# Reading an antibody interface on an ArsR/SmtB transcription factor

The surface this antibody Fv covers is a patch of helix, strand and loop on an ArsR/SmtB family transcription factor from unclassified Paraflavitalea. All structures and binding effects described here are computed, and none has been tested by experiment.

Target, possibly one domain of the protein: MRRDVYQAIADPTRRQIIALLSQQTLSLNGVAEHFSVSRPAISRHIKILRQCGLIRIRQQGRERYCEASLYPLQQVVDWAGQYNSNSADQVTPPSGFSPDLPLLLLLPES

Starting design: VH: EVQLVESGGGLVKPGGSLKLSCAASGFPLRLQGTSWVRQSPEKRLEWVAEVFAVGGNTYYPDTLTGRFTISRDNAKNTLYLEMTSLRSEDTAMYYCASYYPGTNYWGQGTLVTVSA VL: DIVMTQSPSSLAVSVGEKVTMSCRSSQSLYHESDDDNELAWFQQKPGQSPKMLIYWGSRRFSGVPDRFTGSGSGTDFTLTISSVQAEDLAVYYCKQDGDGQTFGGGTKLEIK

The predicted pose of the binder on its target:
Amino acid sequence: MRRDVYQAIADPTRRQIIALLSQQTLSLNGVAEHFSVSRPAISRHIKILRQCGLIRIRQQGRERYCEASLYPLQQVVDWAGQYNSNSADQVTPPSGFSPDLPLLLLLPES
Amino acid sequence: EVQLVESGGGLVKPGGSLKLSCAASGFPLRLQGTSWVRQSPEKRLEWVAEVFAVGGNTYYPDTLTGRFTISRDNAKNTLYLEMTSLRSEDTAMYYCASYYPGTNYWGQGTLVTVSA
Amino acid sequence: DIVMTQSPSSLAVSVGEKVTMSCRSSQSLYHESDDDNELAWFQQKPGQSPKMLIYWGSRRFSGVPDRFTGSGSGTDFTLTISSVQAEDLAVYYCKQDGDGQTFGGGTKLEIK
């Protein structure tokens, strides 16, 4: 049983599933059609993502649909953001450190 | 840091209409599904509407027969519930809520009273 | 429609006692593909909004004390409080979301 969002998003296929579902709700088969891996492998990835709260599965008619539920990524944003929160670092090294890190693109400002 | 604040409740006559708002802060409504849940004076809880995070799909219990419409404005980060043809049995505290693994957020509710 | 039936409707116990309350659904809430049940328990303390306590039948929401245990599968579910504390005074609701969402009628827990 997985509760760790960091572990769930470490896998590139699972990150691609998140990206896909952030744009549309799809059945399990619909998700699988976008990948070259086996249907059981996609099911396993979806179970891992569901177990950490990043995907919700809903019944709609006869189909079960996957929906992205990405608020749990906020802990990743917060973790990464603590390295960007140094206001005294107006002299912060230019090594790509920025409040606009790509992870922040998943959680638009409210 | 997360707040869900309902507004728009009040006294309305049977057959009337009312539109509730839920302003969310610290919680982008586009990232996770959000529901309206009501609690009767007898303390019964009833889910009345849900909007999905992605695509804006909506879902309602059969018992409400199309009288309620949930909607979401992502730019304002605000959830709405439009209620029409109100009846006395719709009298309740109306909560805006998002509850799923990783989240457990509820507003304080807004009271709707339907009375002649 | 899935009907949720809770029992008892109320009960009163002393601090330190064990409490069990039950929730029954008219249809199975177990999904073999997910290996879990679409059943949650909510706690509502006086004057407060409901809060999720247990999800998927048996998983504690973050921060919920170990004394709360959800158990059961399929159609019969139990919430157990192993050693009741004064702050556990509340109404407890089960909720299914296998098909729509339906709350049970609640179990009111009073502390003697």

Numbering is sequential along each chain, without an antibody numbering scheme. Residues marked heavy or light belong to the binder. Initially, the heavy chain surrounds target Tyr71 and reaches Arg56, Arg58 and Glu67, while the light chain faces target Arg50 and Arg64. Each mutant is made from and compared with the current lead, at first the starting design.

## Mutant 1

What happens with leucine in place of heavy Phe27 and glycine in place of heavy Leu31?

The predicted effect is strongly negative. Both original residues pack against target Tyr71, and heavy Leu31 also meets target Leu70 through packing and a backbone hydrogen bond. Smaller side chains plausibly strip away this nonpolar cover, but the mutant cannot be placed reliably.

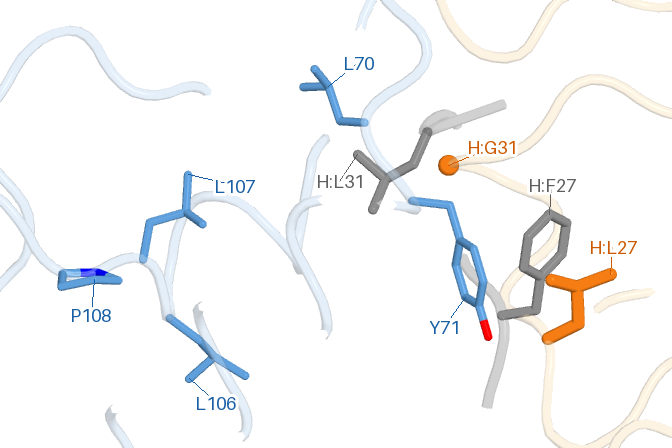
Heavy Leu27 and Gly31 near target Leu70 and Tyr71, with old side chains gray, new ones orange and target residues blue. The close-ups each come from a single predicted structure, whose polar contacts are dashed; some don't hold up in repeat predictions, and the text doesn't count them.

## Mutant 2

How does the design fare with methionine in place of heavy Leu31 and tyrosine in place of heavy Gly33?

It is far inferior by the score. Methionine alters the packing on target Leu70 and Tyr71, and a ring may not fit where glycine just grazes target Arg58. No dependable binding geometry emerges, so both explanations are conjecture.

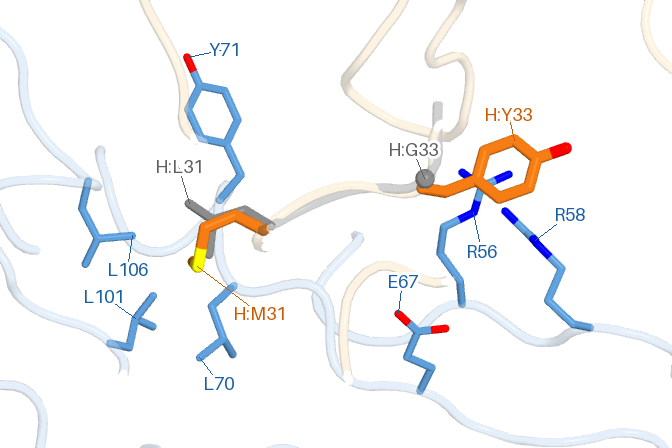
Heavy Met31 and Tyr33 with target Arg58, Leu70 and Tyr71.

## Mutant 3

What follows from tryptophan in place of heavy Phe27 and tyrosine in place of heavy Pro28?

The calculation disfavors the pair. Tryptophan still rests on target Tyr71, but tyrosine gives up proline's contact there and only brushes target Ser98 and Leu101. Heavy Tyr100 also trades its contacts with target Gly53 and Ile55 for a hydrogen bond to Arg56.

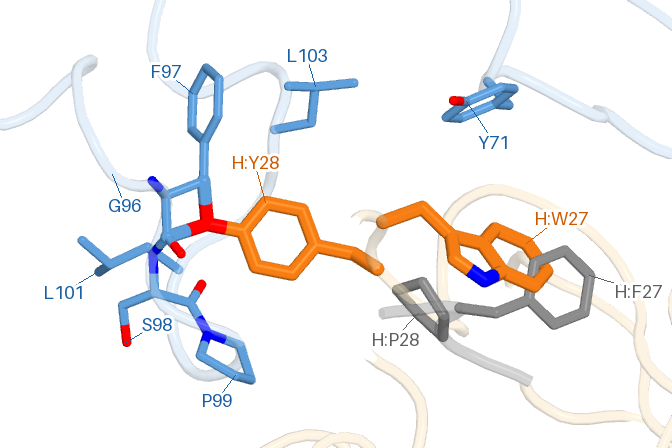
Heavy Trp27 and Tyr28 with target Tyr71, Ser98 and Leu101.

## Mutant 4

What about leucine in place of heavy Pro28 and tyrosine in place of light Asp34?

This is computed to be unfavorable. Heavy position 28 again loses target Tyr71. Light Tyr34 packs on target Arg50 and Ile57 but cannot form aspartate's salt bridge to Arg64. Either loss could be responsible.

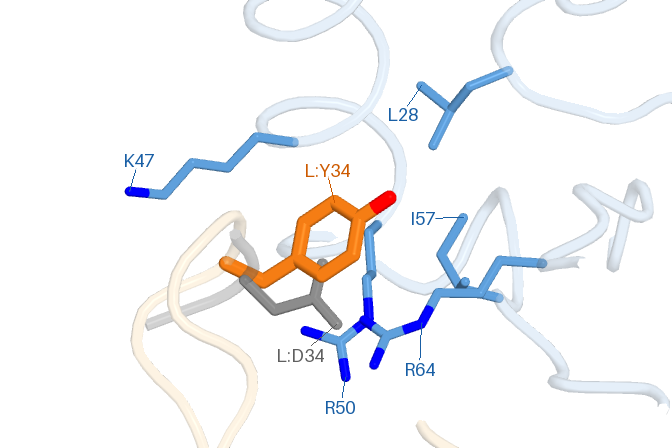
Light Tyr34 with target Arg50, Ile57 and Arg64.

## Mutant 5

What comes of histidine in place of heavy Thr103 and glutamine in place of light Asp97?

The calculation heavily disfavors them. Threonine packs against target Tyr71, and aspartate pairs with target Arg56. Crowding or lost charge could matter, but the modeled complex is too uncertain to tell.

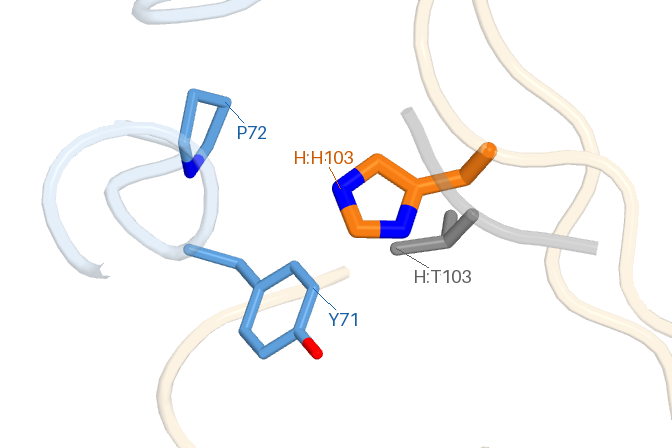
Heavy His103 with target Tyr71 and Pro72.

## Mutant 6

What is the effect of serine in place of heavy Gly26 and tyrosine in place of heavy Phe52?

The score is essentially unchanged. Heavy position 26 loses its backbone hydrogen bond to target Tyr71. Tyrosine keeps the ring's packing on target Arg58 and Glu67, adding a hydrogen bond to Gln60. Gain and loss may cancel.

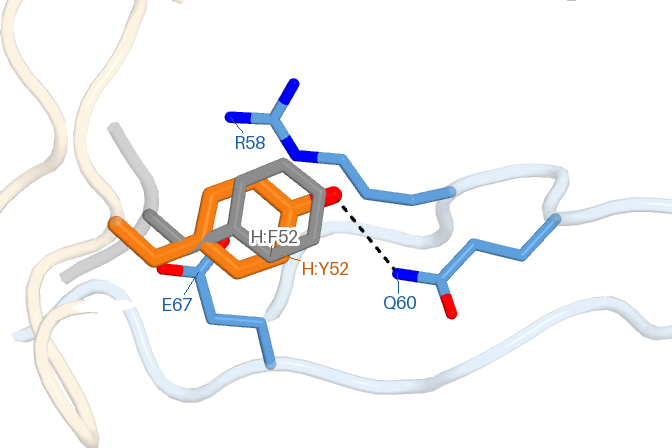
Heavy Tyr52 with target Arg58, Gln60 and Glu67.

## Mutant 7

How do threonine in place of heavy Gly55 and tyrosine in place of light His31 perform?

The mutant is superior by the score and becomes the current lead. Threonine packs on target Gln24, where glycine has no stable contact. Tyrosine drops histidine's hydrogen bond to target Arg64 but keeps the packing, which suits an aromatic ring beside arginine's flat, charged end.

The binder also shifts, gaining backbone hydrogen bonds from heavy Leu31 to target Tyr71 and from light Asp34 to target Arg50. Neither change can be credited alone.

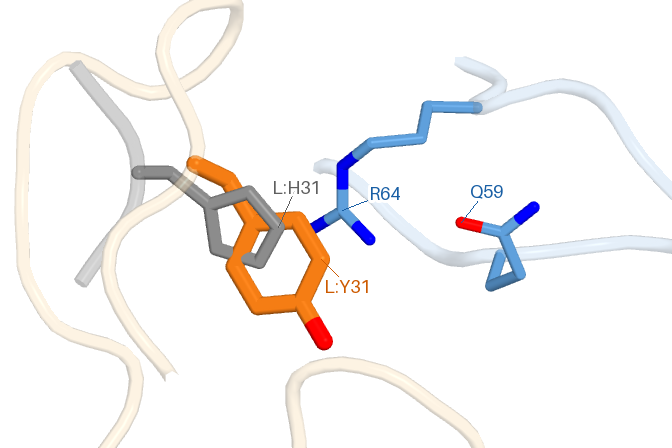
Light Tyr31 with target Gln59 and Arg64.

## Mutant 8

What results from valine in place of heavy Thr103 and aspartate in place of heavy Asn104?

The predicted effect is neutral. Heavy position 103 swaps a faint touch on target Tyr71 for one on Arg2, while position 104 remains out of steady contact. The salt bridge from light Asp97 to target Arg56 disappears without evident cost.

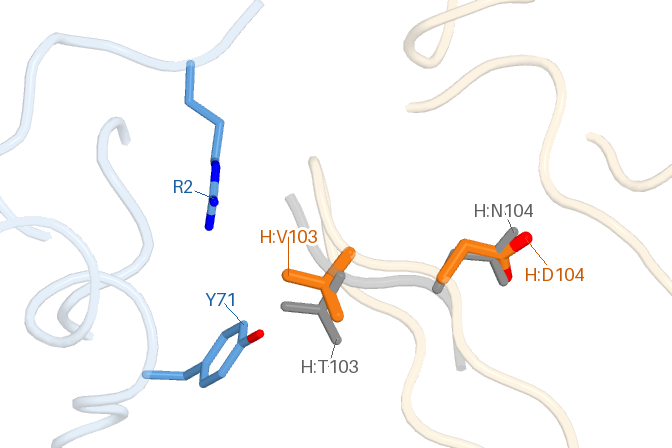
Heavy Val103 and Asp104 with target Arg2 and Tyr71.

## Mutant 9

How does the calculation treat leucine in place of heavy Phe52 and histidine in place of light Tyr31?

It disfavors them. Leucine retains packing on target Glu67, and histidine regains its hydrogen bond to target Arg64. However, light Ser33 loses its bond to that arginine, and light Asp34 leaves target Ile57 and trades its backbone bond to Arg50 for a salt bridge. Tyrosine may help position these neighbors.

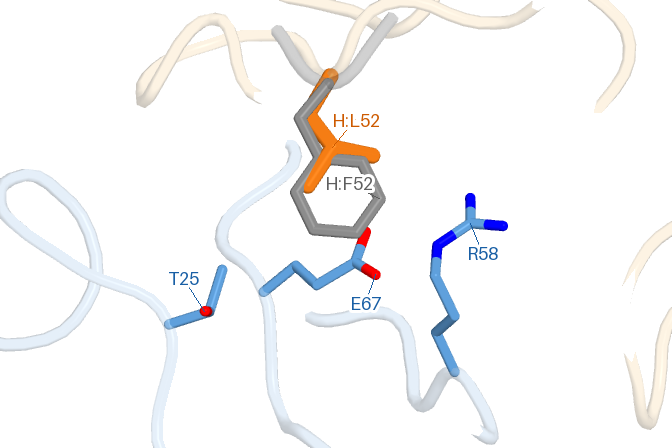
Heavy Leu52 with target Thr25, Arg58 and Glu67.

## Mutant 10

What happens with methionine in place of light Asp36 and lysine in place of light Glu38?

The result is computed to be very unfavorable. Both acids form salt bridges to target Arg50, where methionine merely packs. Lysine hydrogen-bonds to the backbone of target Ile57 but brings positive charge close to Arg64. Lost attraction and added repulsion are the likely causes.

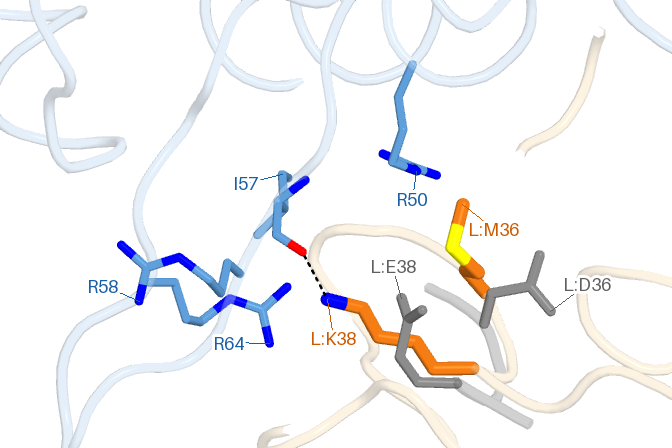
Light Met36 and Lys38 with target Arg50, Ile57 and Arg64.

## Mutant 11

What about glutamine in place of light Tyr31 and tyrosine in place of light Trp56?

The predicted effect is negative. The new residues add hydrogen bonds to target Arg64 and Arg50, respectively. Yet tryptophan's packing on target Gln51 vanishes, and light Ser33 and Asp34 lose contacts. Broad rings may matter more here than extra polar bonds.

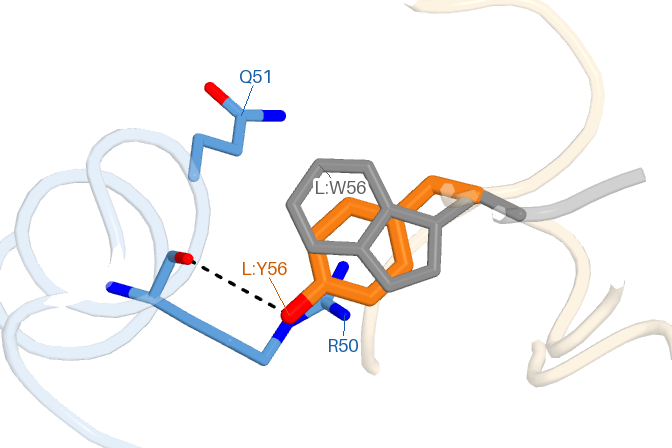
Light Tyr56 with target Arg50 and Gln51.

## Mutant 12

How does the design respond to threonine in place of light Tyr31 and lysine in place of light Asp34?

It is inferior by the score. Threonine hardly reaches target Arg64, against which tyrosine packs. Lysine keeps none of aspartate's contacts with target Arg50, Ile57 and Arg64, as might be expected of a positive side chain facing arginines.

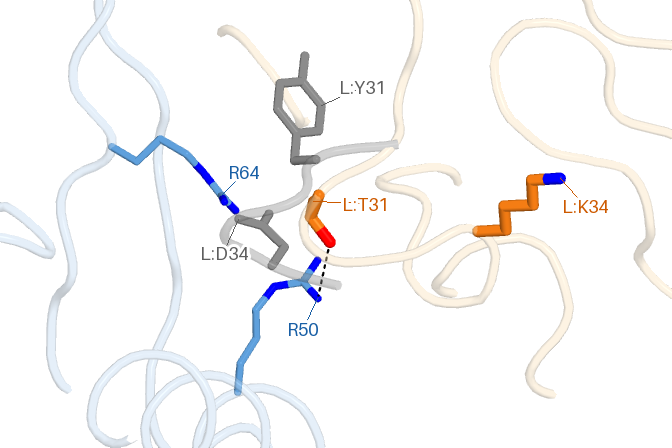
Light Thr31 and Lys34 with target Arg50 and Arg64, the old binder overlaid on the new pose.

## Mutant 13

What follows from histidine in place of heavy Arg30 and aspartate in place of light Tyr31?

The predicted effect is sharply negative. Histidine abandons arginine's hydrogen bond to the backbone of target Pro108 and its packing on Glu109. Aspartate gains a salt bridge to target Arg64 but gives up the ring's packing, and light Asp34 again leaves target Ile57. Complementary charge does not rescue this pair.

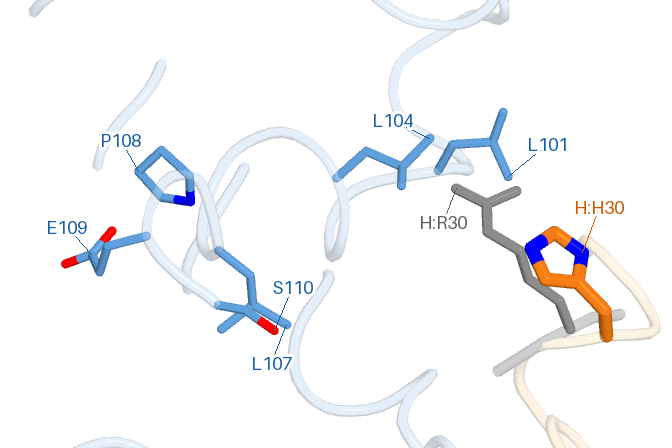
Heavy His30 with target Pro108 and Glu109.

## Mutant 14

What comes of glycine in place of heavy Val54 and glutamate in place of light Ser33?

The combination is computed to be unfavorable. Valine packs on target Ser22 and Leu70, whereas glycine only skims Ser22. Glutamate turns serine's hydrogen bond to target Arg64 into a salt bridge, so the lost packing seems the likelier cause.

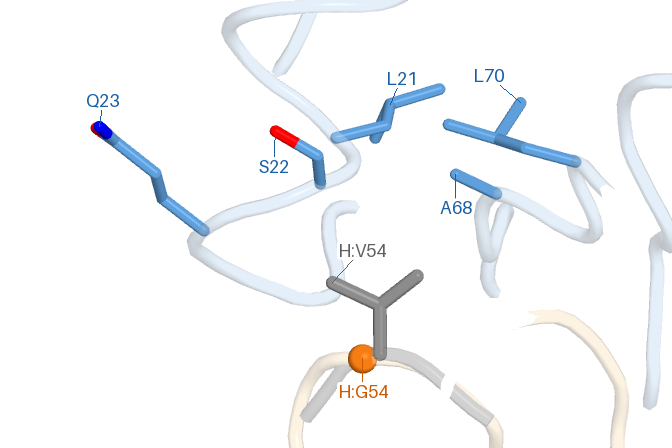
Heavy Gly54 with target Ser22 and Leu70.

## Mutant 15

How do leucine in place of heavy Val54 and aspartate in place of light Glu38 fare?

They are favored by the calculation, making this the current lead. Leucine keeps valine's partners, target Ser22 and Leu70, and may fill the space better. The shorter acid bridges both target Arg50 and Arg64, where glutamate pairs only with Arg50.

Light Asp34 also gains a salt bridge to target Arg50, and light Gly98 a backbone bond to target Gln59, while light Asp97 loses target Arg56. The two changes' contributions cannot be separated.

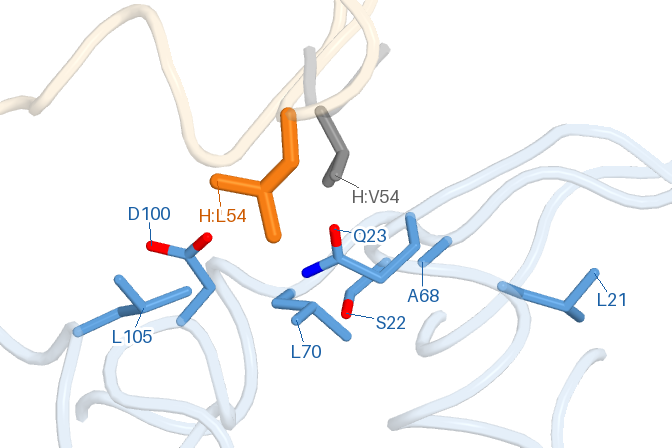
Heavy Leu54 with target Leu21, Ser22 and Leu70.

## Mutant 16

What is the effect of leucine in place of heavy Phe27 and arginine in place of light Tyr31?

The mutant is markedly inferior by the score. Leucine still packs on target Tyr71, although heavy Tyr105 loses its hydrogen bond there. Arginine preserves packing on target Arg64 but sets positive charge beside both it and Arg50, suggesting repulsion.

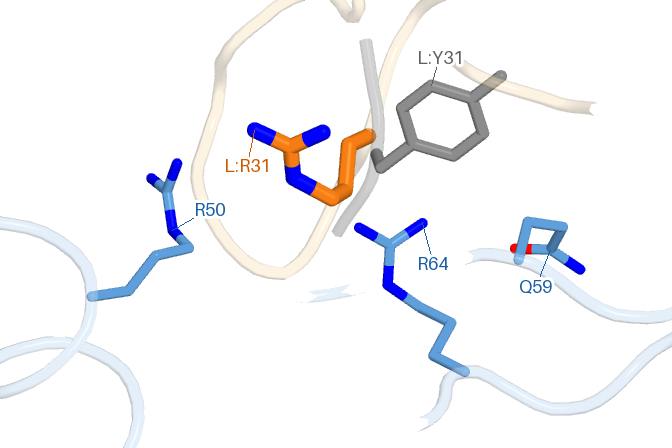
Light Arg31 with target Arg50, Gln59 and Arg64.

## Mutant 17

What results from asparagine in place of heavy Gln32 and threonine in place of heavy Tyr100?

The calculation disfavors this mutant. Asparagine preserves glutamine's contacts with target Ser69 and Tyr71. Threonine, probably too short, loses tyrosine's packing and hydrogen bond with target Arg56. Heavy Tyr105 also lets go of target Tyr71.

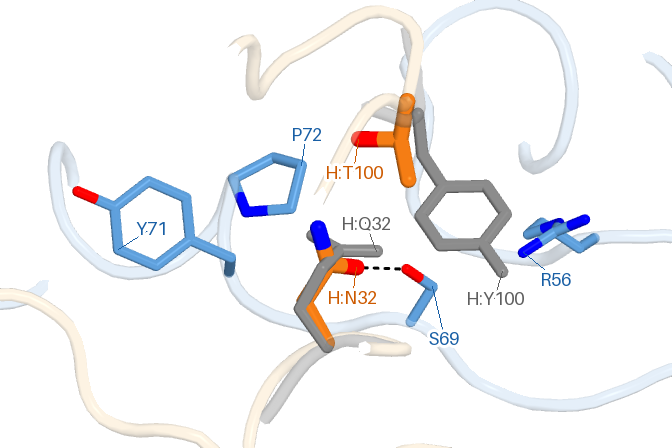
Heavy Asn32 and Thr100 with target Arg56, Ser69 and Tyr71.

## Mutant 18

What happens with aspartate in place of heavy Gly102 and histidine in place of light Asp35?

The predicted effect is negligible. Aspartate turns a glancing contact with target Arg2 into a salt bridge, and histidine keeps the packing on target Lys47. Heavy Gln32 and Tyr100 lose hydrogen bonds to target Ser69 and Arg56, perhaps offsetting the gains.

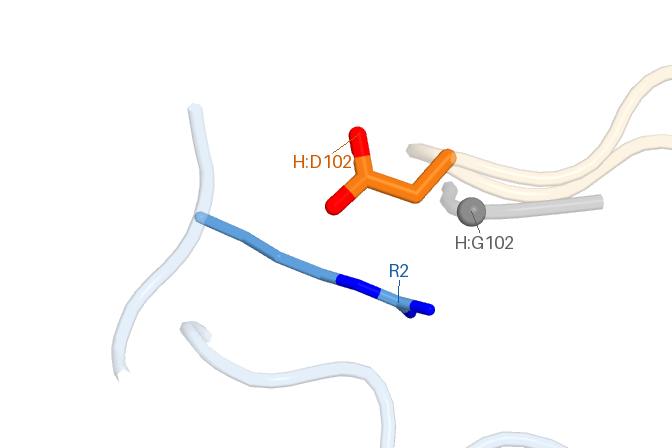
Heavy Asp102 with target Arg2.

## What this target wants

Mutant 15 is the best design overall, far superior to the start by the score and with a confidently modeled interface. It carries heavy Leu54 and Thr55 with light Tyr31 and Asp38.

Final design: VH: EVQLVESGGGLVKPGGSLKLSCAASGFPLRLQGTSWVRQSPEKRLEWVAEVFALTGNTYYPDTLTGRFTISRDNAKNTLYLEMTSLRSEDTAMYYCASYYPGTNYWGQGTLVTVSA VL: DIVMTQSPSSLAVSVGEKVTMSCRSSQSLYYESDDDNDLAWFQQKPGQSPKMLIYWGSRRFSGVPDRFTGSGSGTDFTLTISSVQAEDLAVYYCKQDGDGQTFGGGTKLEIK

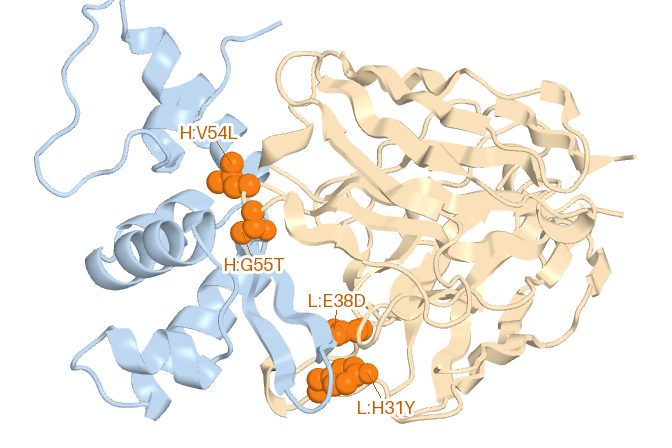
The final complex, with the target pale blue, the binder pale orange and side chains that differ from the start as orange spheres.

Because the changes come in pairs, preferences at single positions are inferences. Around target Leu70 and Tyr71, the predictions favor close packing from heavy Phe27, Pro28, Leu31 and Tyr105, with hydrogen bonding from heavy Gln32 to target Ser69. They also favor a substantial aliphatic side chain at heavy 54, threonine at heavy 55, an aromatic ring at heavy 52, and heavy Tyr100 against target Arg56.

At target Arg50 and Arg64, the predictions favor acids at light 34, 36 and 38 alongside the broad rings of light Tyr31 and Trp56. They disfavor positive charge near these arginines, shrinking the packing residues, and giving up a ring for an extra hydrogen bond or salt bridge.